How does a small helical protein hold on to a surface that mixes oily and charged side chains? The site considered here, on a DUF6869 domain-containing protein from Xanthomonadaceae, sets aromatic rings beside acids and bases. A binder has to cover the rings without stranding the charges away from water. The structures and binding effects below are all model predictions, and experiments might tell a different story.

The target sequence is: MAIEERGIGEIAAAWIALHRLAEASPEREALFWAFCSAHELVLEDPEKAWEMIEEIRRLDGSDLILSNLAAGPLEDLLVAHGERFVDRIEATCRRDQQFRKVLGATWRNGMADALWAHIRAVAAPSW

The starting design, an 85-residue minibinder, is: QEVERYPGESDEEYEKRLEIHQARERLKAGLIEALRELKKDYPDLSFEERMKIMDKLAVELAKNEPGLTPVDVNRILNAVMYKYN

Predicted structure:
Amino acid sequence: MAIEERGIGEIAAAWIALHRLAEASPEREALFWAFCSAHELVLEDPEKAWEMIEEIRRLDGSDLILSNLAAGPLEDLLVAHGERFVDRIEATCRRDQQFRKVLGATWRNGMADALWAHIRAVAAPSW
Amino acid sequence: QEVERYPGESDEEYEKRLEIHQARERLKAGLIEALRELKKDYPDLSFEERMKIMDKLAVELAKNEPGLTPVDVNRILNAVMYKYN
């Protein structure tokens, strides 16, 4: 099976495994491709990045993973492409309390005032 | 990112939150500077190679910041790599 055929599911699983390895190790280093792939998706293919974020939180709803998801790919997606996703985020928050929780762990970072205000209006309290 | 006292918060609780905020800022600043030096001294490294070096460095710098959890450290590292890589 060719490496270039890695899908969203493979990236999501590897990303989760990476974040469950807190200590520096050869095993952790072997998973950095997933960090890099997730980052590149956020910048270059935001729709696939959204799918990846949805898959990650479907696969692992633990606080460890959800806080990293919020701090990493979700926040990065909002900073880079947030205007594109604001309506979808509001709709998702109305039907999905886990997503509201994840969104509550994002930081403003480089978001514009208007976008950040929208995010804070629909997100669960910061945690 | 100002650290304001919560209503009803004790001096001890506020002081602890301030200490954590300051620890985050120190780690962030250290990682930003280290990444700049890495790119200057070793400009041919790939993104993945820089990530490997910076991941190990974040663990080492975090030893000076015992109040930060692994989640805090990874969150700060991710932000630095996104914004400054």

Each step makes substitutions in the running best, initially this starting design, and is compared with it.

What happens when aspartate 55 goes to leucine and tyrosine 82 to phenylalanine? In the binder's second helix, Asp55 forms a salt bridge with target Arg28 and lies against Phe32; in its third, Tyr82 rests on target His39 and Asp76. The calculation disfavors the pair and cannot place the variant reliably. Losing the bridge or the hydroxyl could be responsible.

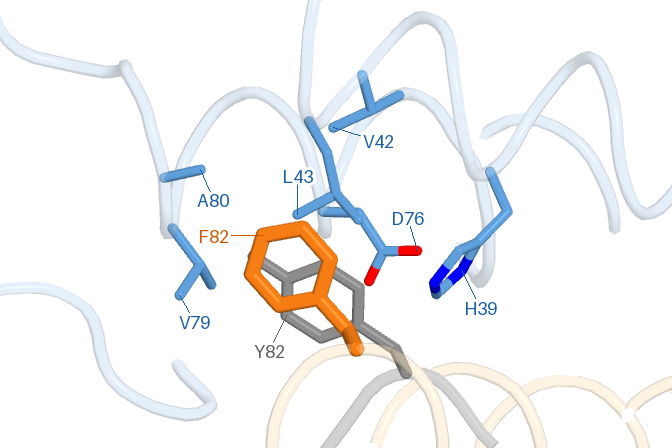
Tyrosine 82 to phenylalanine near target His39 and Asp76, with the old side chain gray, the new one orange and the target's residues blue. Here and below, any dashes link polar atoms that lie close in one sampled model; some don't hold up in repeat predictions, and the text doesn't count them.

What about glutamate 48 to serine with aspartate 55 to asparagine? Glu48, also in the second helix, lies against target Trp33 and Cys36, while Asp55 pairs with Arg28. Predicted affinity is far lower, and again no dependable pose emerges. Both variants so far remove the charge at 55, which suggests that it matters, though neither tests it alone.

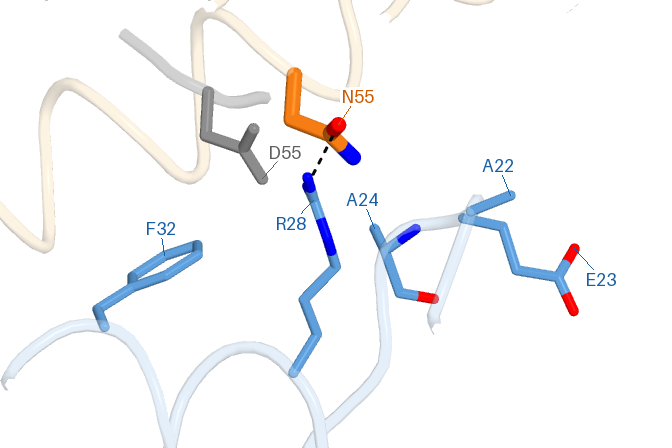
Aspartate 55 to asparagine, with target Arg28, Phe32 and Ala22 to Ala24.

Does it matter if glycine 30 goes to lysine and asparagine 74 to serine? Gly30, in the first helix, has no lasting target contact, and Asn74, in the third, grazes target Arg28. Predicted affinity is about the same. Lys30 stays clear of the target, Ser74 brushes His19, Arg28 and Asn68, and binder Pro70 leaves target Ala22. These contacts seem to contribute little.

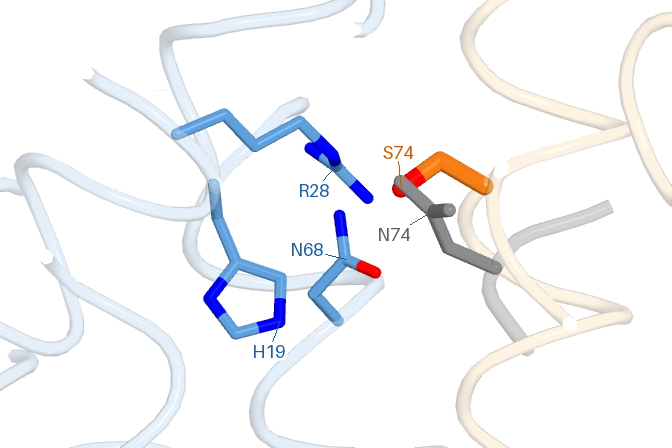
Asparagine 74 to serine, with target His19, Arg28 and Asn68.

How does the design take phenylalanine 47 to glutamine and lysine 56 to asparagine? In the second helix, Phe47 sits against target Phe35, Cys36 and His39, and Lys56 forms a salt bridge with Glu29. The variant is predicted to bind worse. Gln47 only skims Cys36 and His39, Asn56 skims Ala24, and binder Lys52 loses target Phe32. Giving up either the ring or the bridge could explain the decline.

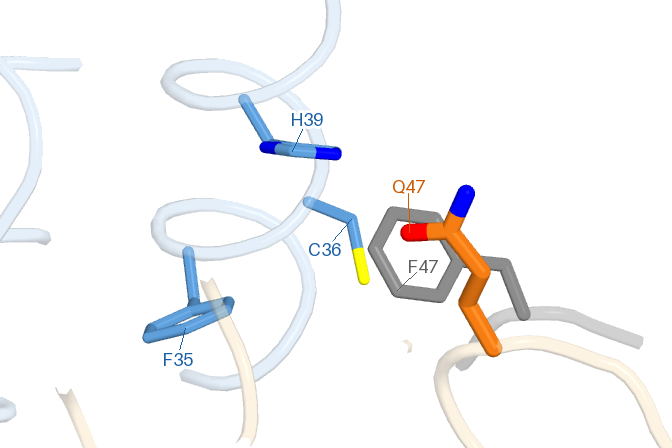
Phenylalanine 47 to glutamine, with target Phe35, Cys36 and His39.

What follows from glutamate 48 to isoleucine with asparagine 74 to serine? The old residues meet target Trp33 and Cys36 and, lightly, Arg28, respectively. The calculation shows no real preference. Ile48 leans on target Phe32 instead, and Ser74 grazes Ala22. An acid at 48 appears dispensable, at least with a hydrophobic replacement.

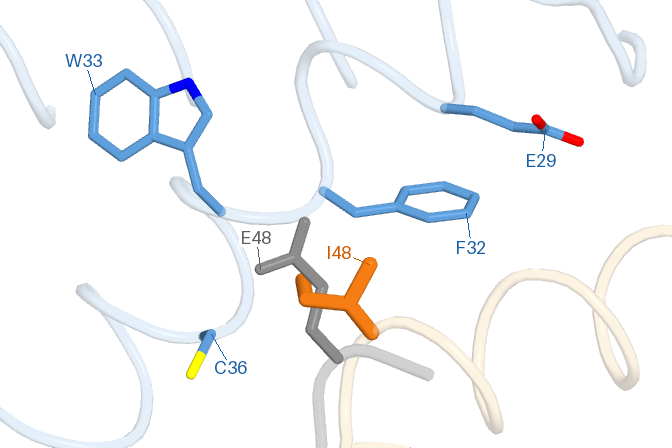
Glutamate 48 to isoleucine, with target Glu29, Phe32, Trp33 and Cys36.

And phenylalanine 47 to aspartate alone, changing the residue that covers target Phe35, Cys36 and His39? Predicted affinity is lower. Asp47 keeps just a faint contact with Cys36. A short, charged side chain probably cannot cover this largely nonpolar patch.

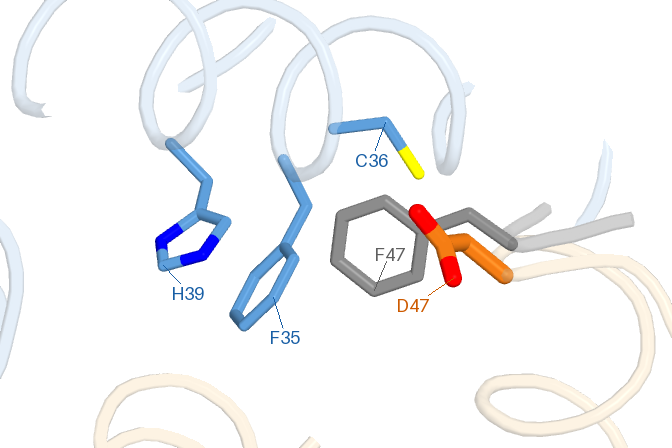
Phenylalanine 47 to aspartate, with target Phe35, Cys36 and His39.

What does methionine 51 to tryptophan do? Met51, in the second helix, nestles against target Phe32 and Phe35. The substitution is disfavored by the calculation, which finds no trustworthy binding arrangement. The rigid double ring may be too bulky for this space.

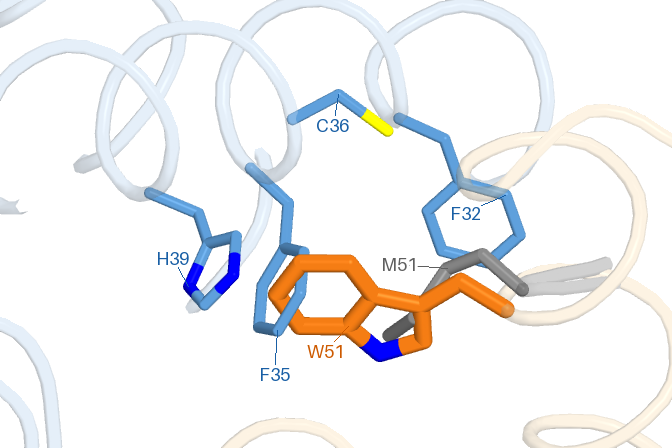
Methionine 51 to tryptophan, laid onto the earlier design's pose, with target Phe32, Phe35, Cys36 and His39.

How about methionine 51 to leucine with lysine 83 to arginine? Met51 meets those same two rings, and Lys83, in the third helix, touches target Asn109. This variant is predicted to bind better and becomes the running best. Leu51 keeps both phenylalanine contacts, while Arg83 forms a salt bridge with target Glu75 and lies against Trp107. Binder Lys52 loses target Glu29, and Tyr82 loses His39. The gain could come from leucine's fit, from arginine's ability to engage both an acid and a ring, or from both.

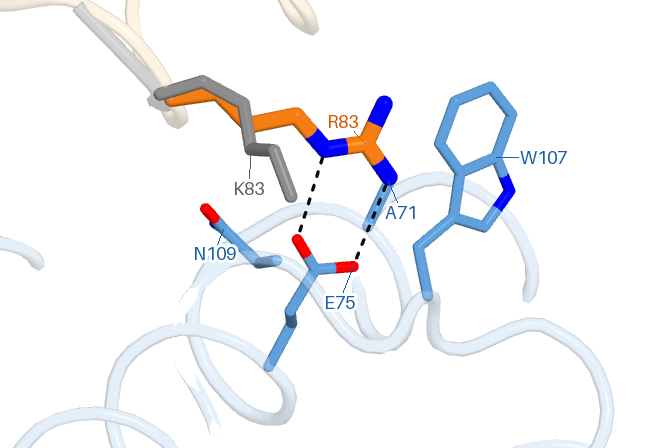
Lysine 83 to arginine, with the old binder laid onto the new pose, near target Glu75, Trp107 and Asn109.

Next, what does phenylalanine 47 to tryptophan bring to the contact with target Phe35, Cys36 and His39? Predicted affinity is lower. Trp47 touches the same residues, so the contacts do not explain the result.

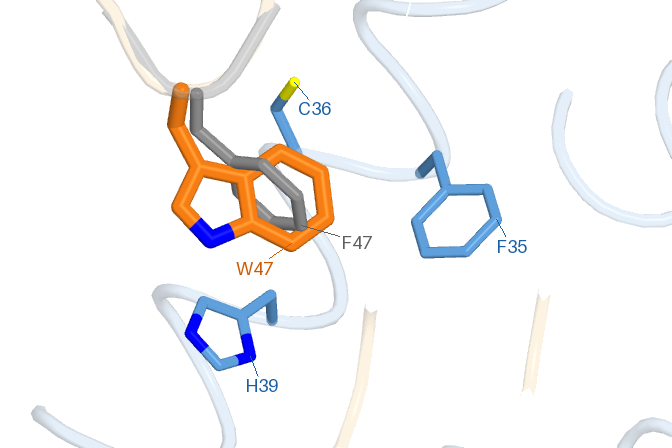
Phenylalanine 47 to tryptophan, with target Phe35, Cys36 and His39.

What if leucine 51 goes to isoleucine and methionine 81 to lysine? Leu51 lies against target Phe32 and Phe35, and Met81, in the third helix, also meets Phe35. The variant is predicted to bind far worse and has no reliable pose. Isoleucine's branching near the backbone may fit poorly, or lysine may bring charge into an oily patch.

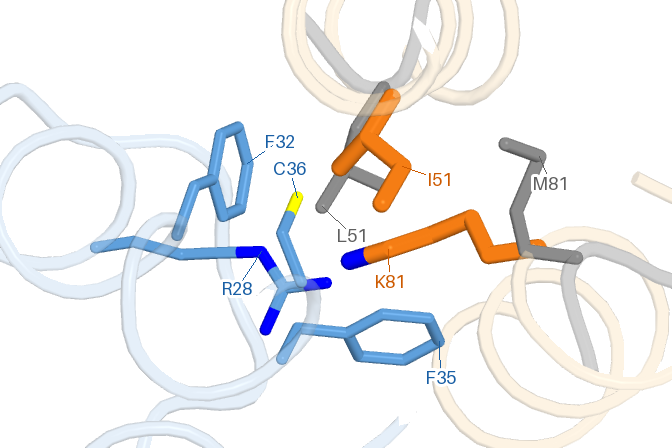
Leucine 51 to isoleucine and methionine 81 to lysine, laid onto the earlier design's pose, with target Arg28, Phe32, Phe35 and Cys36.

Where do glutamine 1 to isoleucine and lysine 52 to tyrosine lead? Gln1, at the binder's tip, brushes target Trp107, and Lys52, in the second helix, rests on Phe32. The calculation disfavors them. The pose shifts, Ile1 has no lasting contact, and Tyr52 meets target Glu29 and Phe32. Binder Arg75 gains a hydrogen bond to the backbone of target Ala105. Losing a positive charge near Glu29 may be the cost, though other things change too.

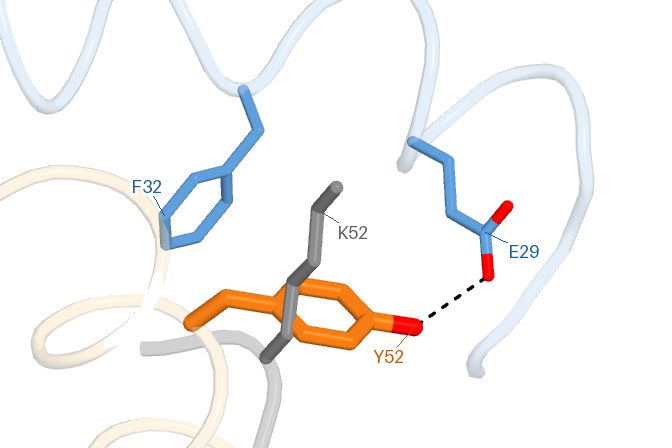
Lysine 52 to tyrosine, with target Glu29 and Phe32.

What comes of phenylalanine 47 to threonine with arginine 83 to threonine? Phe47 covers target Phe35, Cys36 and His39, while Arg83 engages Glu75 and Trp107. Predicted affinity is lower. Thr47 retains only Cys36, and Thr83 hydrogen-bonds to target Asn109. New contacts from binder Arg75 and Tyr82 apparently do not make up for the lost ring and salt bridge.

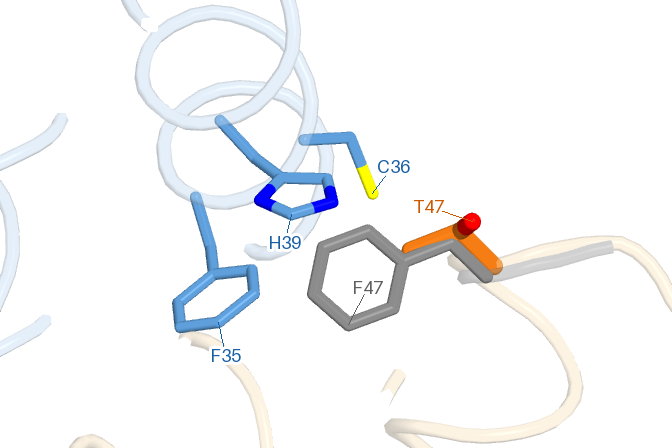
Phenylalanine 47 to threonine, with target Phe35, Cys36 and His39.

What is the effect of valine 59 to arginine? Val59, in the second helix, only just reaches target Ala24. Predicted affinity is far higher, and this becomes the running best. Arg59 hydrogen-bonds to the backbone of target Ala22, despite coming close to the like charge of Arg28. The pose shifts: binder Arg24 meets target Trp107, Lys52 regains Glu29 and Val71 meets Ser67, while binder Pro70 and Asn74 leave Ala22 and Asn74 loses a hydrogen bond to Arg28. The long side chain probably anchors the binder to a target loop that valine could hardly reach, and the reseating may also help.

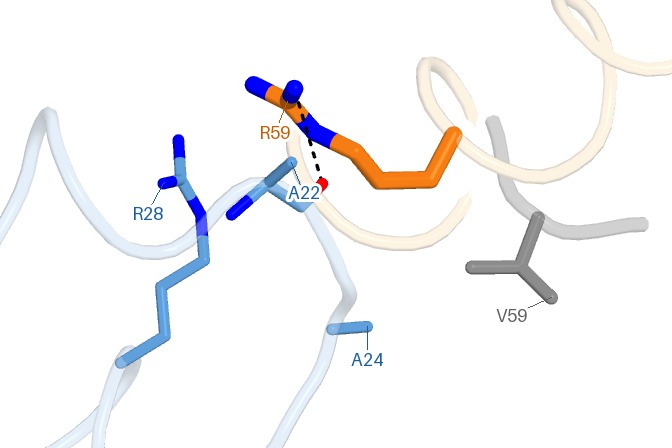
Valine 59 to arginine, with target Ala22, Ala24 and Arg28.

How do lysine 52 to arginine and tyrosine 82 to leucine fare? Lys52 touches target Glu29 and Phe32, and Tyr82 now spans His39, Val42, Leu43 and Asp76. The pair is favored by the calculation and carried forward as the running best. Arg52 forms a salt bridge with Glu29 while keeping Phe32, and Leu82 settles against target Asp76 and Val79. Binder Phe47 adds target Glu40 and Leu51 adds Cys36 and His39, though binder Asn78 loses Phe35 and a hydrogen bond to Asp76. The bridge may help, or the smaller leucine may let the second helix sit closer.

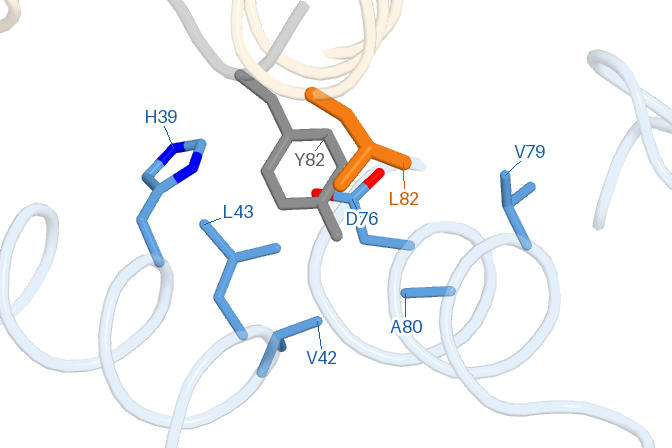
Tyrosine 82 to leucine, with target His39, Val42, Leu43, Asp76 and Val79.

Does anything change with arginine 5 to glutamine and alanine 79 to threonine? Arg5, in a loop, has no lasting target contact, and Ala79, in the third helix, grazes target Asn109. Predicted affinity holds about level. Gln5 stays away, while Thr79 touches and hydrogen-bonds to Asn109. That bond may merely replace one with water.

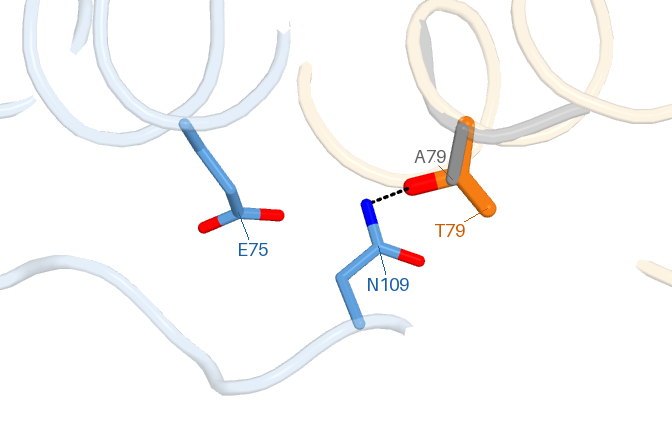
Alanine 79 to threonine, with target Glu75 and Asn109.

What of glutamine 1 to serine and tyrosine 14 to tryptophan? Neither the terminal Gln1 nor Tyr14, in the first helix, now has a persistent target contact. The variant is predicted to bind about equally well. The new residues also stay off the target, which probably explains the tie.

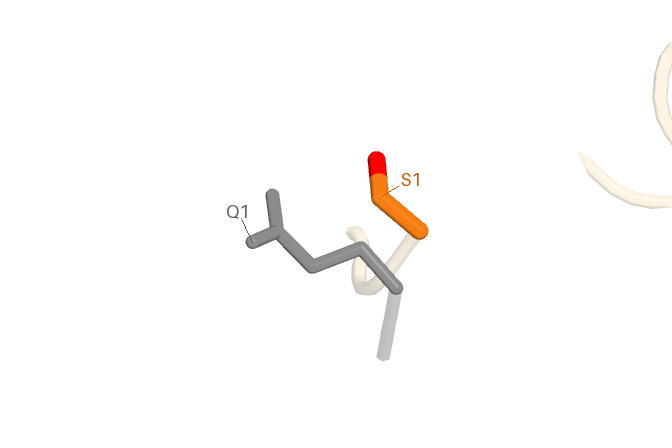
Glutamine 1 to serine, with no target residue close enough to draw.

The best design overall carries methionine 51 to leucine, lysine 52 to arginine, valine 59 to arginine, tyrosine 82 to leucine and lysine 83 to arginine. It is predicted to bind far better than the start, with a confidently modelled interface.

Its sequence is: QEVERYPGESDEEYEKRLEIHQARERLKAGLIEALRELKKDYPDLSFEERLRIMDKLARELAKNEPGLTPVDVNRILNAVMLRYN

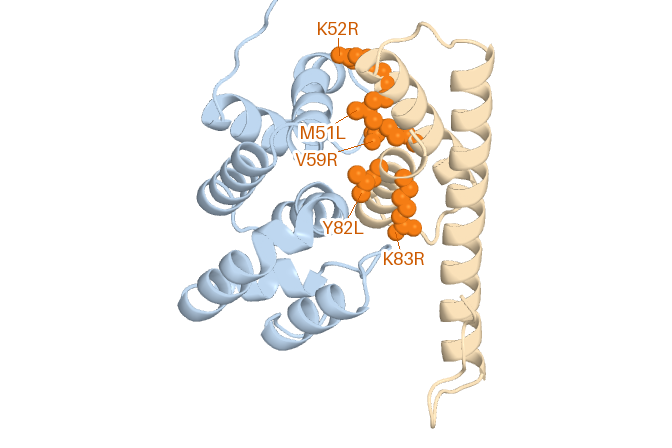
The whole final complex, with the target pale blue, the binder pale orange and side chains that differ from the start as orange spheres.

For this target, the predictions favor a well-fitted nonpolar center on Phe32, Phe35, Cys36 and His39, supplied by the binder's Phe47 and Leu51, with Leu77 alongside and Leu82 against target Val79. Around it they favor complementary charges: Asp55 facing target Arg28, and Arg52 facing Glu29. The clearest single gain comes from Arg59, long enough to donate a hydrogen bond to the backbone of target Ala22.

At the other edge, binder Arg24 and Arg75 lie against target Trp107, and binder Arg75 pairs with target Glu75. Binder Arg83 is retained but no longer shows its earlier contacts there. Binder Asn74 and Asn78 hydrogen-bond to target Asn68 and His39, respectively.

The calculations argue against tryptophan at 47 or 51 and against small or polar residues at 47. Less certainly, because those substitutions came in pairs, they discourage removing the charges at 52 and 55 or combining isoleucine at 51 with lysine at 81. Substitutions away from the interface offer little predicted benefit.